The target was a hemerythrin-like domain-containing protein from Sphingomonadales.

Target sequence: MPLSREMERLRAEHAALIALARIVTELLQAPGPARLAELASARARLRETLVRHLKCEDWILYPRLRATGDADLMHITCEFELEMGDLAAEYVAYDDKWTAGRVAAKWTEFCRETIEVFGLLATRVEREERELYPLADKLYAAASALGPPITDAATISS

Starting minibinder sequence: MSEEARERMEELLRAFRRFRRLLRRLRAEGMEEATDEDLEFLREFIALAESHGELPEKVEREAEDLYEEAERARSR

This is the structural model for those sequences.
């Protein structure tokens, strides 16, 4: 997949994640467990989108950026991995802990932990969009200045 | 970036990834399942964190806590 299309997808996924997190947060406004079917549906969509997004970043984007040999990209991707690289696993552990029964039984704890993990998500999204993605965009711009991007089967098979 | 700096960063990342895998395994299996090799690795990882200062403070504390908990669990 070309880097430019990948960056468009990643940014769109950030927007989707923020929208889903907002839906969940609005459901948490209730003083006790209510609208649990809606909450479960939103949580399932959020988990699916987030885990897929973070795995793509951790397994494909970050290694690709580090492989360029650029000092700024090496430094920032290493820093991000050290600080925030376990987020996918942390989210899965949080989500697995909070079964429907536990949510109903321990609403206040669920809300508190959800706000905490959404804070971690928001931080990663904000720093990636502010600090990482612009550097990745520069890589794409530099590749375009040298000529067309590689057009082999990998580019077509997104 | 100098070749030496790059090599140090790559070493740090490899150690960090091994630490994450160990942490997840012991959380799933129980702290008493830590091997002598796991404890030796944890000591080396904590020492690496202290000597470099590039690891987040939260990660360093988590490694120290894991070592203490695992050592205690295996001793009793």
């Amino acid at each position: 997949m070309p880097l430019s299309r990948e960056m468009e997808r990643l940014r769109a996924e950030h927007a989707a994640l923020i929208a889903l997190a907002r839906i969940v947060t609005e459901l948490l406004q209730a003083p006790g467990p209510a609208r649990l079917a809606e909450l479960a549906s939103a949580r399932a969509r959020l988990r699916e989108t987030l885990v897929r997004h973070l795995k793509c970043e951790d397994w494909i984007l970050y290694p690709r950026l580090r492989a360029t040999g650029d000092a700024d990209l090496m430094h920032i991707t290493c820093e991000f991995e050290l600080e925030m690289g376990d987020l996918a696993a942390e989210y899965v552990a949080y989500d697995d802990k909070w079964t429907a029964g536990r949510v109903a039984a321990k609403w206040t704890e669920f809300c508190r932990e959800t706000i905490e993990v959404f804070g971690l998500l928001a931080t990663r999204v904000e720093r990636e969009e502010r600090e990482l993605y612009p550097l990745a965009d520069k890589l794409y711009a530099a590749a375009s200045a040298l000529g067309p991007p590689i057009t082999d089967a990998a580019t077509i098979s997104s | 970036m100098s070749e030496e700096a790059r090599e140090r960063m790559e070493e740090l990342l490899r150690a960090f990834r091994r630490f994450r895998r160990l942490l997840r395994r012991l959380r799933a299996e129980g702290m008493e399942e830590a091997t002598d090799e796991d404890l030796e690795f944890l000591r080396e990882f904590i020492a690496l964190a202290e000597s470099h200062g590039e690891l987040p403070e939260k990660v360093e504390r988590e490694a120290e806590d894991l070592y203490e908990e695992a050592e205690r669990a295996r001793s009793r």

All structures and binding effects described here were computed, and none was measured.

For the binder in complex with the target, E64R was predicted to be an affinity-neutral change, and the starting design remained the incumbent. Neither glutamate nor arginine at this helix 3 position made a persistent contact with the target, which may explain why the charge reversal mattered little. Binder Met1 gained a contact with target His75, without evident benefit.

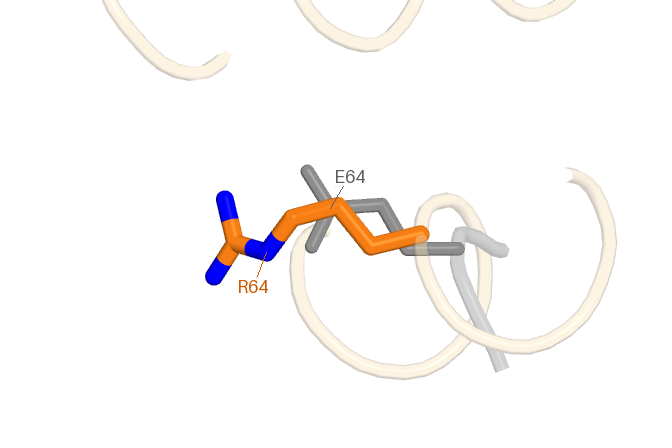
Close-up of E64R, with the old side chain in gray and the new one in orange; target residues, blue in these close-ups, are here too distant to be drawn. These views use one predicted model apiece and draw its polar contacts as dashes; the description keeps to bonds found in a majority of the models.

The M9Y+I46M variant was predicted to bind the target better and became the incumbent. In binder helix 1, Met9 had rested against target Cys78. Tyr9 kept that contact, extended to target Met74 and His75, and formed a hydrogen bond with His75. Binder position 46, in helix 2, stayed out of the interface. The broad ring and hydroxyl of tyrosine offered the likelier explanation, although the substitutions were not tested separately.

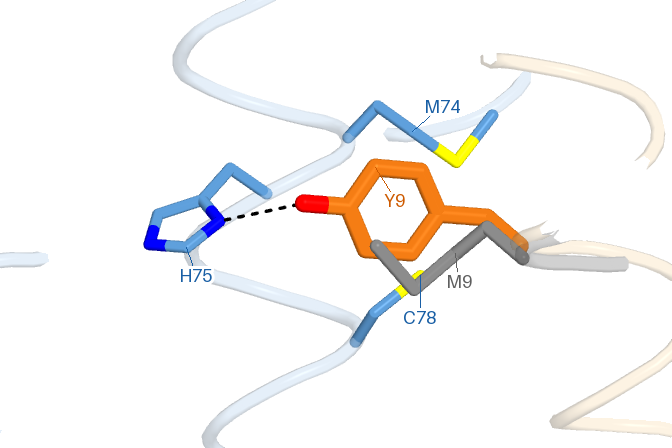
Close-up of M9Y with target Met74, His75 and Cys78.

With V59P, the binder was modelled to grip the target far better, and the substitution was carried forward. Val59, in binder helix 3, had only grazed target Leu82, whereas Pro59 sat against it. Binder Leu55 gained contacts with target His75 and Glu79, and binder Met1 with target Gly69, while binder Leu13 and Pro56 lost their packing against target Leu82. Proline combines a nonpolar ring with a constrained backbone, so it may have both covered the leucine and repositioned the start of helix 3.

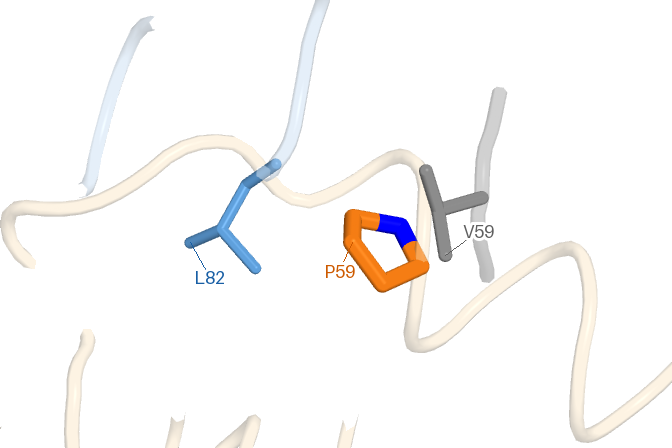
Close-up of V59P with target Leu82.

P59E was computed to be a strongly affinity-reducing change, and the incumbent was retained. The variant could not be placed reliably on the target, so its contacts were unknown. A flexible, charged glutamate was presumably a poor replacement for the proline ring against nonpolar target Leu82, particularly on a surface already rich in acidic residues.

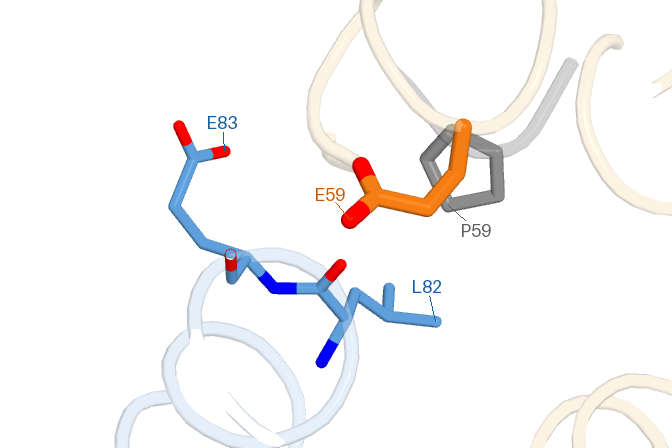
P59E superimposed on the incumbent's pose, with target Leu82 and Glu83.

The R6F+L13H+L55S variant was dropped, with far worse predicted binding. In the incumbent, binder Arg6 had contacted target Met74, binder Leu13 had lain against target Arg66, Cys78 and Glu81, and binder Leu55 against target His75, Glu79 and Leu82. No dependable complex emerged. Making both leucines polar may have weakened packing from helices 1 and 3 at once, but the individual effects were unresolved.

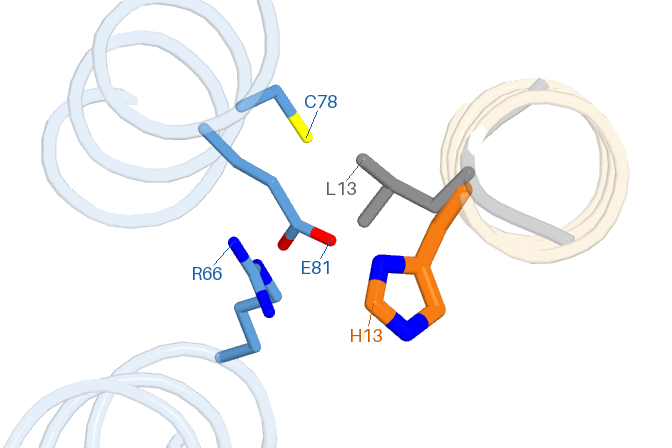
L13H superimposed on the incumbent's pose, with target Arg66, Cys78 and Glu81.

With L22F, the binder was expected to grip the target far worse, and the variant was discarded. Leu22, in binder helix 1, had made no lasting target contact, and the variant had no well-defined binding mode, so contacts did not explain the loss. The larger ring may have disturbed the binder's own helical packing.

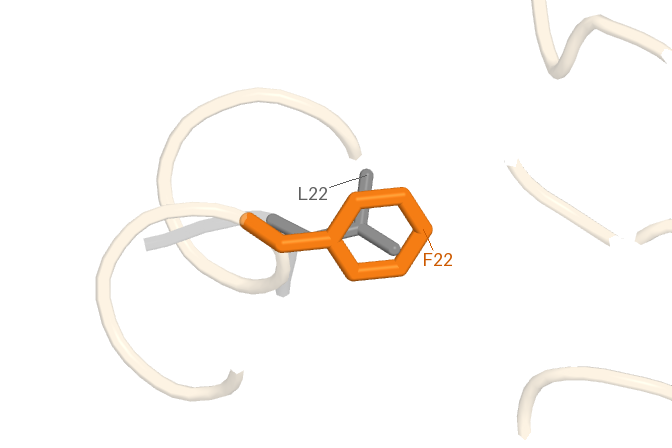
L22F superimposed on the incumbent's pose, with no target residue near enough to be drawn.

In the modelled complex, P56S+E64R+S75G was an affinity-enhancing change, and this variant became the incumbent. All three positions lay in binder helix 3. Pro56 had leaned on target Glu79, whereas Ser56 only brushed target Leu82, and binder positions 64 and 75 had no regular target partner before or after. These contacts did not account for the gain. E64R alone had been neutral in the starting design, but its contribution here was not isolated.

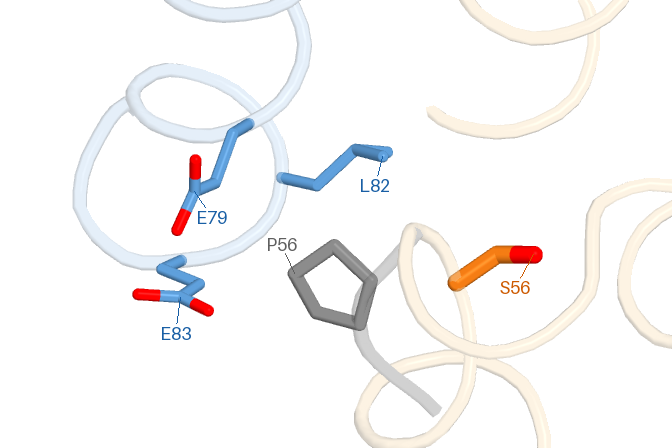
Close-up of P56S with target Glu79, Leu82 and Glu83.

The M1V+R6Q+F16L variant was predicted to bind far worse and was dropped. At the binder's N-terminus, Val1 kept the backbone hydrogen bond to target Gly69 and the contact with target Ala71 but no longer reached target Met74. Binder Gln6 touched that methionine, whereas Arg6 had hydrogen-bonded to the backbone of target Arg66. Binder Leu16, like Phe16, lay against target Glu81 and Leu82. Elsewhere, binder Tyr9 lost its packing against target His75, and binder Arg20 its hydrogen bond to the backbone of target Gly85. Several small losses may have added up.

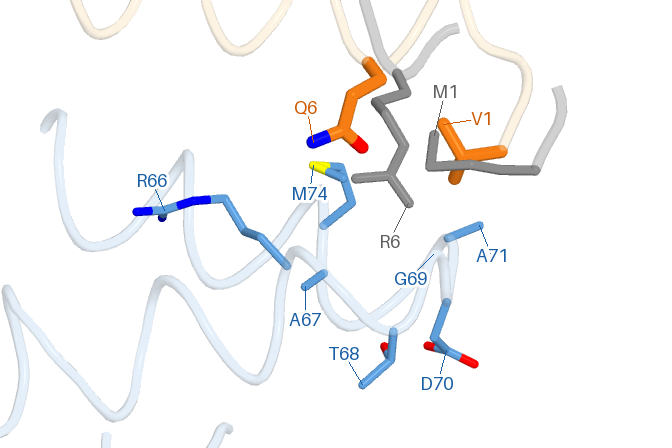
Close-up of M1V+R6Q with target residues including Arg66, Gly69, Ala71 and Met74.

With R6H+L12F+L13I, the binder's computed grip was far weaker, and the incumbent stood. In binder helix 1, His6 only skimmed target Arg66 and Met74, without the hydrogen bond of Arg6. Binder Phe12 preserved the contact with target Leu82, but binder Ile13 retained only target Cys78, losing Arg66 and Glu81. Binder Tyr9 also released target His75, and binder Arg20 the backbone of target Gly85. A new salt bridge from binder Glu10 to target Arg66 apparently could not offset this looser fit.

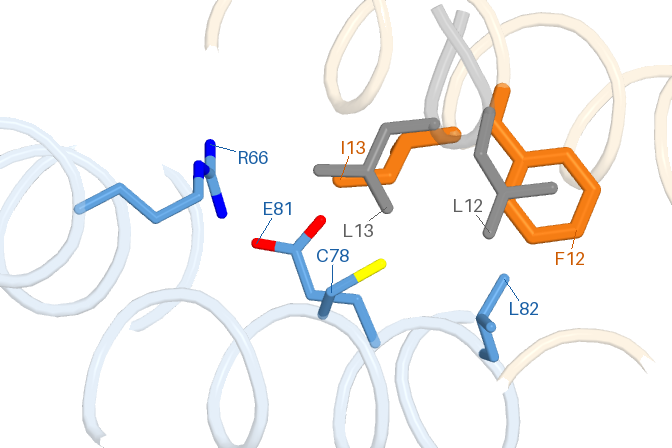
Close-up of L12F+L13I with target Arg66, Cys78, Glu81 and Leu82.

E60F+E62S was predicted to be an affinity-reducing change and was not adopted. Neither helix 3 position consistently engaged the target in either design. Binder Ser56 gained hydrogen bonds with target Glu79 and Glu83, while binder Arg20 lost its packing against target Asp86. These mixed, indirect changes gave no clear reason for the decline.

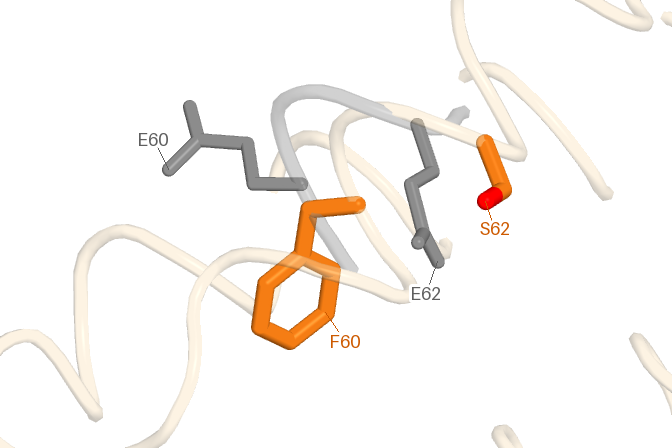
Close-up of E60F+E62S, with no target residue within drawing range.

The R17H variant bound the target worse in the prediction and was dropped. Arg17, in binder helix 1, had formed a salt bridge with target Glu81 despite lying near the positively charged target Arg66. His17 touched and hydrogen-bonded to the same glutamate, but histidine is mostly uncharged at neutral pH. Binder Leu13 gained a contact with target Leu82, and binder Arg20 lost its bond to target Gly85. The salt bridge appeared to be worth more than relief from the nearby repulsion.

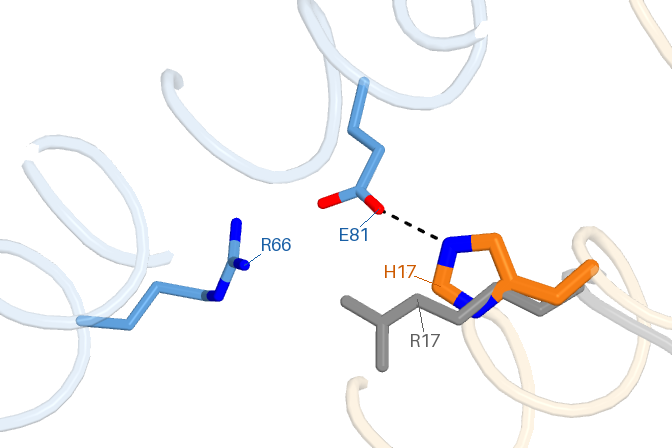
Close-up of R17H with target Arg66 and Glu81.

With Y9F+F16M+R20N, the binder was predicted to hold the target far less well, leaving the incumbent in place. The bound arrangement was uncertain. The substitutions removed the hydroxyl of binder Tyr9, which had hydrogen-bonded to target His75, the ring of binder Phe16, which had covered target Glu81 and Leu82, and the charge of binder Arg20, which had paired with target Asp86. Any of these helix 1 losses could have contributed.

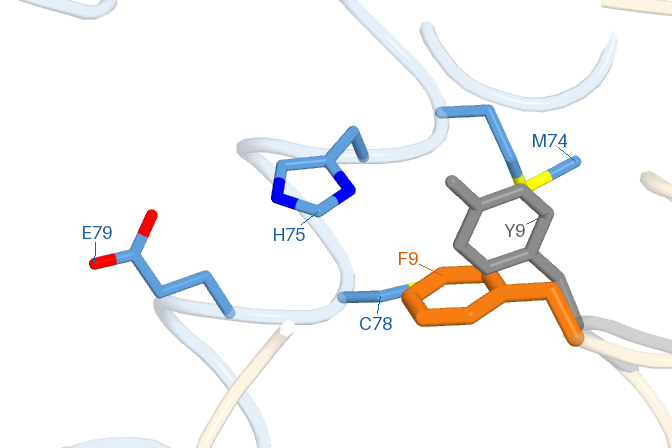
Y9F superimposed on the incumbent's pose, with target Met74, His75, Cys78 and Glu79.

L12M+F16L+S56N was modelled as a strongly affinity-reducing change and was rejected. Binder Leu12 and Phe16 had both pressed against target Leu82, with binder Ser56 at its margin. No trustworthy placement was obtained for the variant. Reshaping three side chains around the same leucine may have spoiled the fit, even though the two in helix 1 remained hydrophobic.

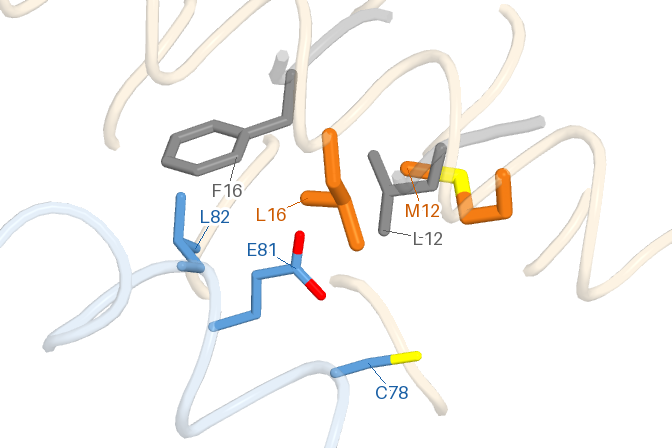
Close-up of L12M+F16L with target Cys78, Glu81 and Leu82.

The Y9F+F16G+R20E variant was dropped, as its expected binding was far worse. Its position on the target was unresolved. Binder Phe9 lacked a hydroxyl for target His75, and binder Gly16 offered no side chain to target Glu81 and Leu82, besides being a poor helix former. Binder Glu20 put a negative charge where arginine had paired with target Asp86, plausibly turning attraction into repulsion.

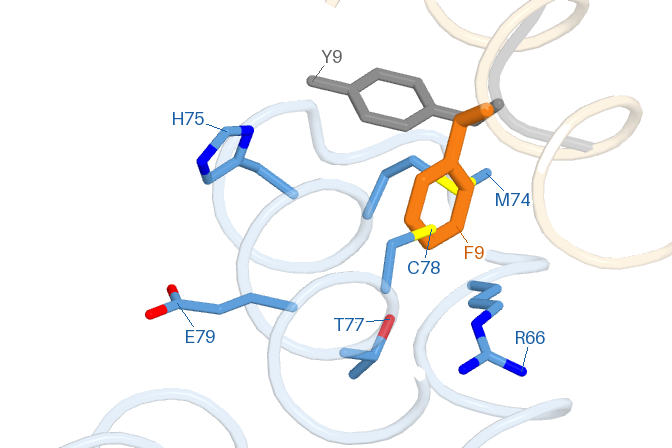
Y9F superimposed on the incumbent's pose, with target residues including Met74, His75 and Cys78.

With M1I, the binder was computed to grip the target about the same, and the incumbent kept Met1. Binder Ile1 reproduced the backbone hydrogen bond to target Gly69 and the packing against target Gly69, Ala71 and Met74. A nonpolar side chain of similar size seemed sufficient in this terminal loop, as the hydrogen bond involved only main-chain atoms.

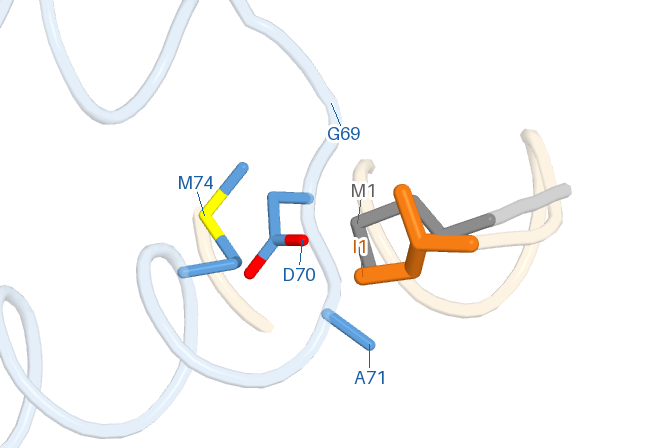
Close-up of M1I with target Gly69, Asp70, Ala71 and Met74.

In the predicted complex, F16Y+R17K+R24E was a strongly affinity-reducing change, and it was not carried forward. Binder Tyr16 kept the contact with target Leu82 but lost target Glu81, which binder Lys17 scarcely reached, in contrast to the salt bridge made by Arg17. Farther along helix 1, binder Glu24 forfeited the salt bridge from Arg24 to target Asp86, and binder Arg20 lost its bond to target Gly85. Poorer charge pairing with this acidic patch was a likely cause, though no single substitution could be blamed.

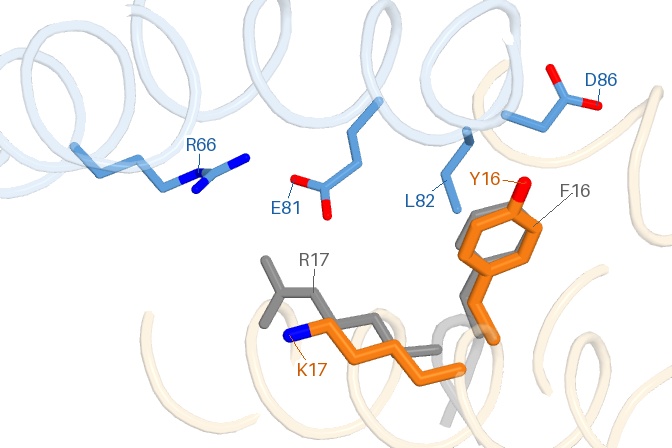
Close-up of F16Y+R17K with target Arg66, Glu81, Leu82 and Asp86.

The L13F+R17E+R24K variant was computed to bind far worse and was set aside. Without a credible model of its complex, reasons could only be inferred from the former contacts. Binder Phe13 may have been too bulky for the space beside target Arg66, Cys78 and Glu81, and binder Glu17 may have repelled target Glu81. Binder Lys24 preserved the positive charge that had paired with target Asp86, though with a shorter reach.

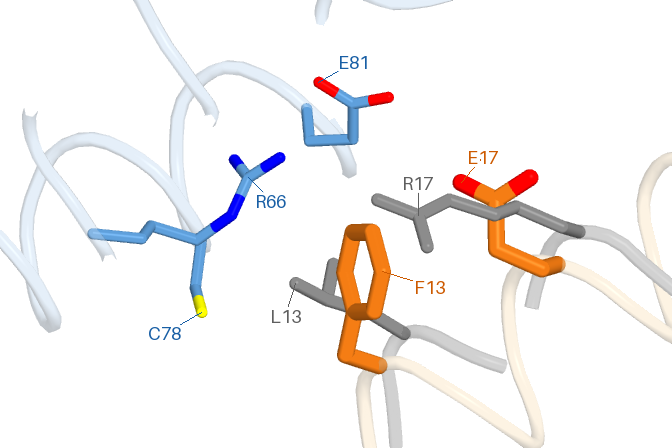
Close-up of L13F+R17E with target Arg66, Cys78 and Glu81.

With M1G+L13E, the binder's predicted grip was far poorer, and the incumbent was unchanged. The variant could not be positioned with confidence. Binder Gly1 lacked the side chain that had lain against target Ala71 and Met74. Binder Glu13 introduced a carboxylate where leucine had packed against target Cys78 and Glu81, probably at a cost that the neighboring target Arg66 could not offset.

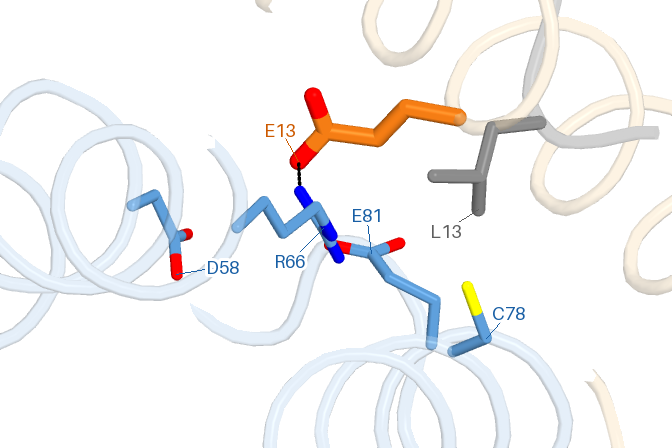
Close-up of L13E with target Asp58, Arg66, Cys78 and Glu81.

F16M was predicted to be an affinity-reducing change, and binder Phe16 was retained. Met16 still contacted target Leu82 but no longer target Glu81. The hydrogen bond from binder Arg20 shifted from the backbone of target Gly85 to that of target Leu82, and binder Lys58 lost its bond to the backbone of target Glu83. This isolated substitution suggested that a flat, rigid ring spanned the site better than a flexible chain.

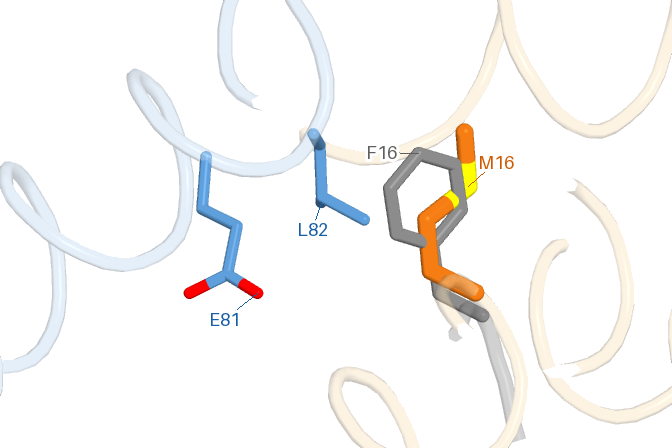
Close-up of F16M with target Glu81 and Leu82.

The best design overall carried M9Y+I46M+P56S+V59P+E64R+S75G. It was predicted to bind far better than the starting design, and its interface was modelled with confidence.

Final sequence: MSEEARERYEELLRAFRRFRRLLRRLRAEGMEEATDEDLEFLREFMALAESHGELSEKPEREARDLYEEAERARGR

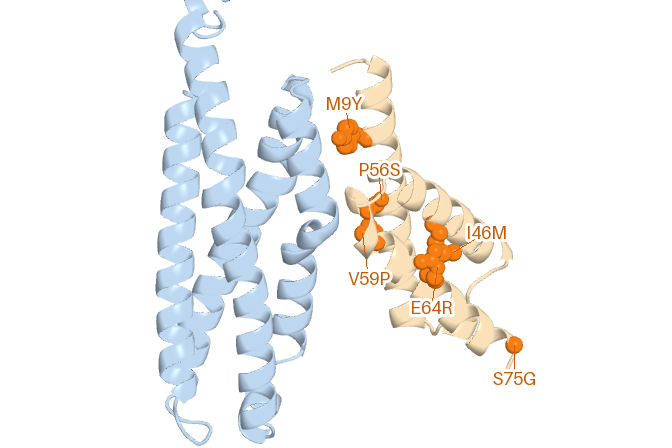
The whole final complex, with the target in pale blue, the binder in pale orange and the side chains that differ from the start as orange spheres.

Taken together, the predictions favored a binder that covered target Met74, Cys78 and Leu82 with closely fitting, largely nonpolar side chains. On binder helix 1, this meant a tyrosine at position 9 able to hydrogen-bond to target His75, leucines at 12 and 13, and phenylalanine at 16, although only position 16 was tested alone. On binder helix 3, Leu55 and Pro59 completed the cover over target Leu82, and the proline was the clearest individual gain. Either methionine or isoleucine suited binder position 1. The predictions also favored positive charge opposite the target's acidic residues, with binder Arg17 facing target Glu81 and binder Arg20 and Arg24 facing target Asp86.

The predictions disfavored glutamate at binder position 59, methionine at 16 and histidine at 17, each as a single substitution. Combinations that replaced binder Leu13 or Phe16, or that put an acidic residue at binder position 17, 20 or 24, all had far weaker computed binding. Lying outside the interface did not make a position safe to change, since phenylalanine at binder position 22 was strongly disfavored on its own.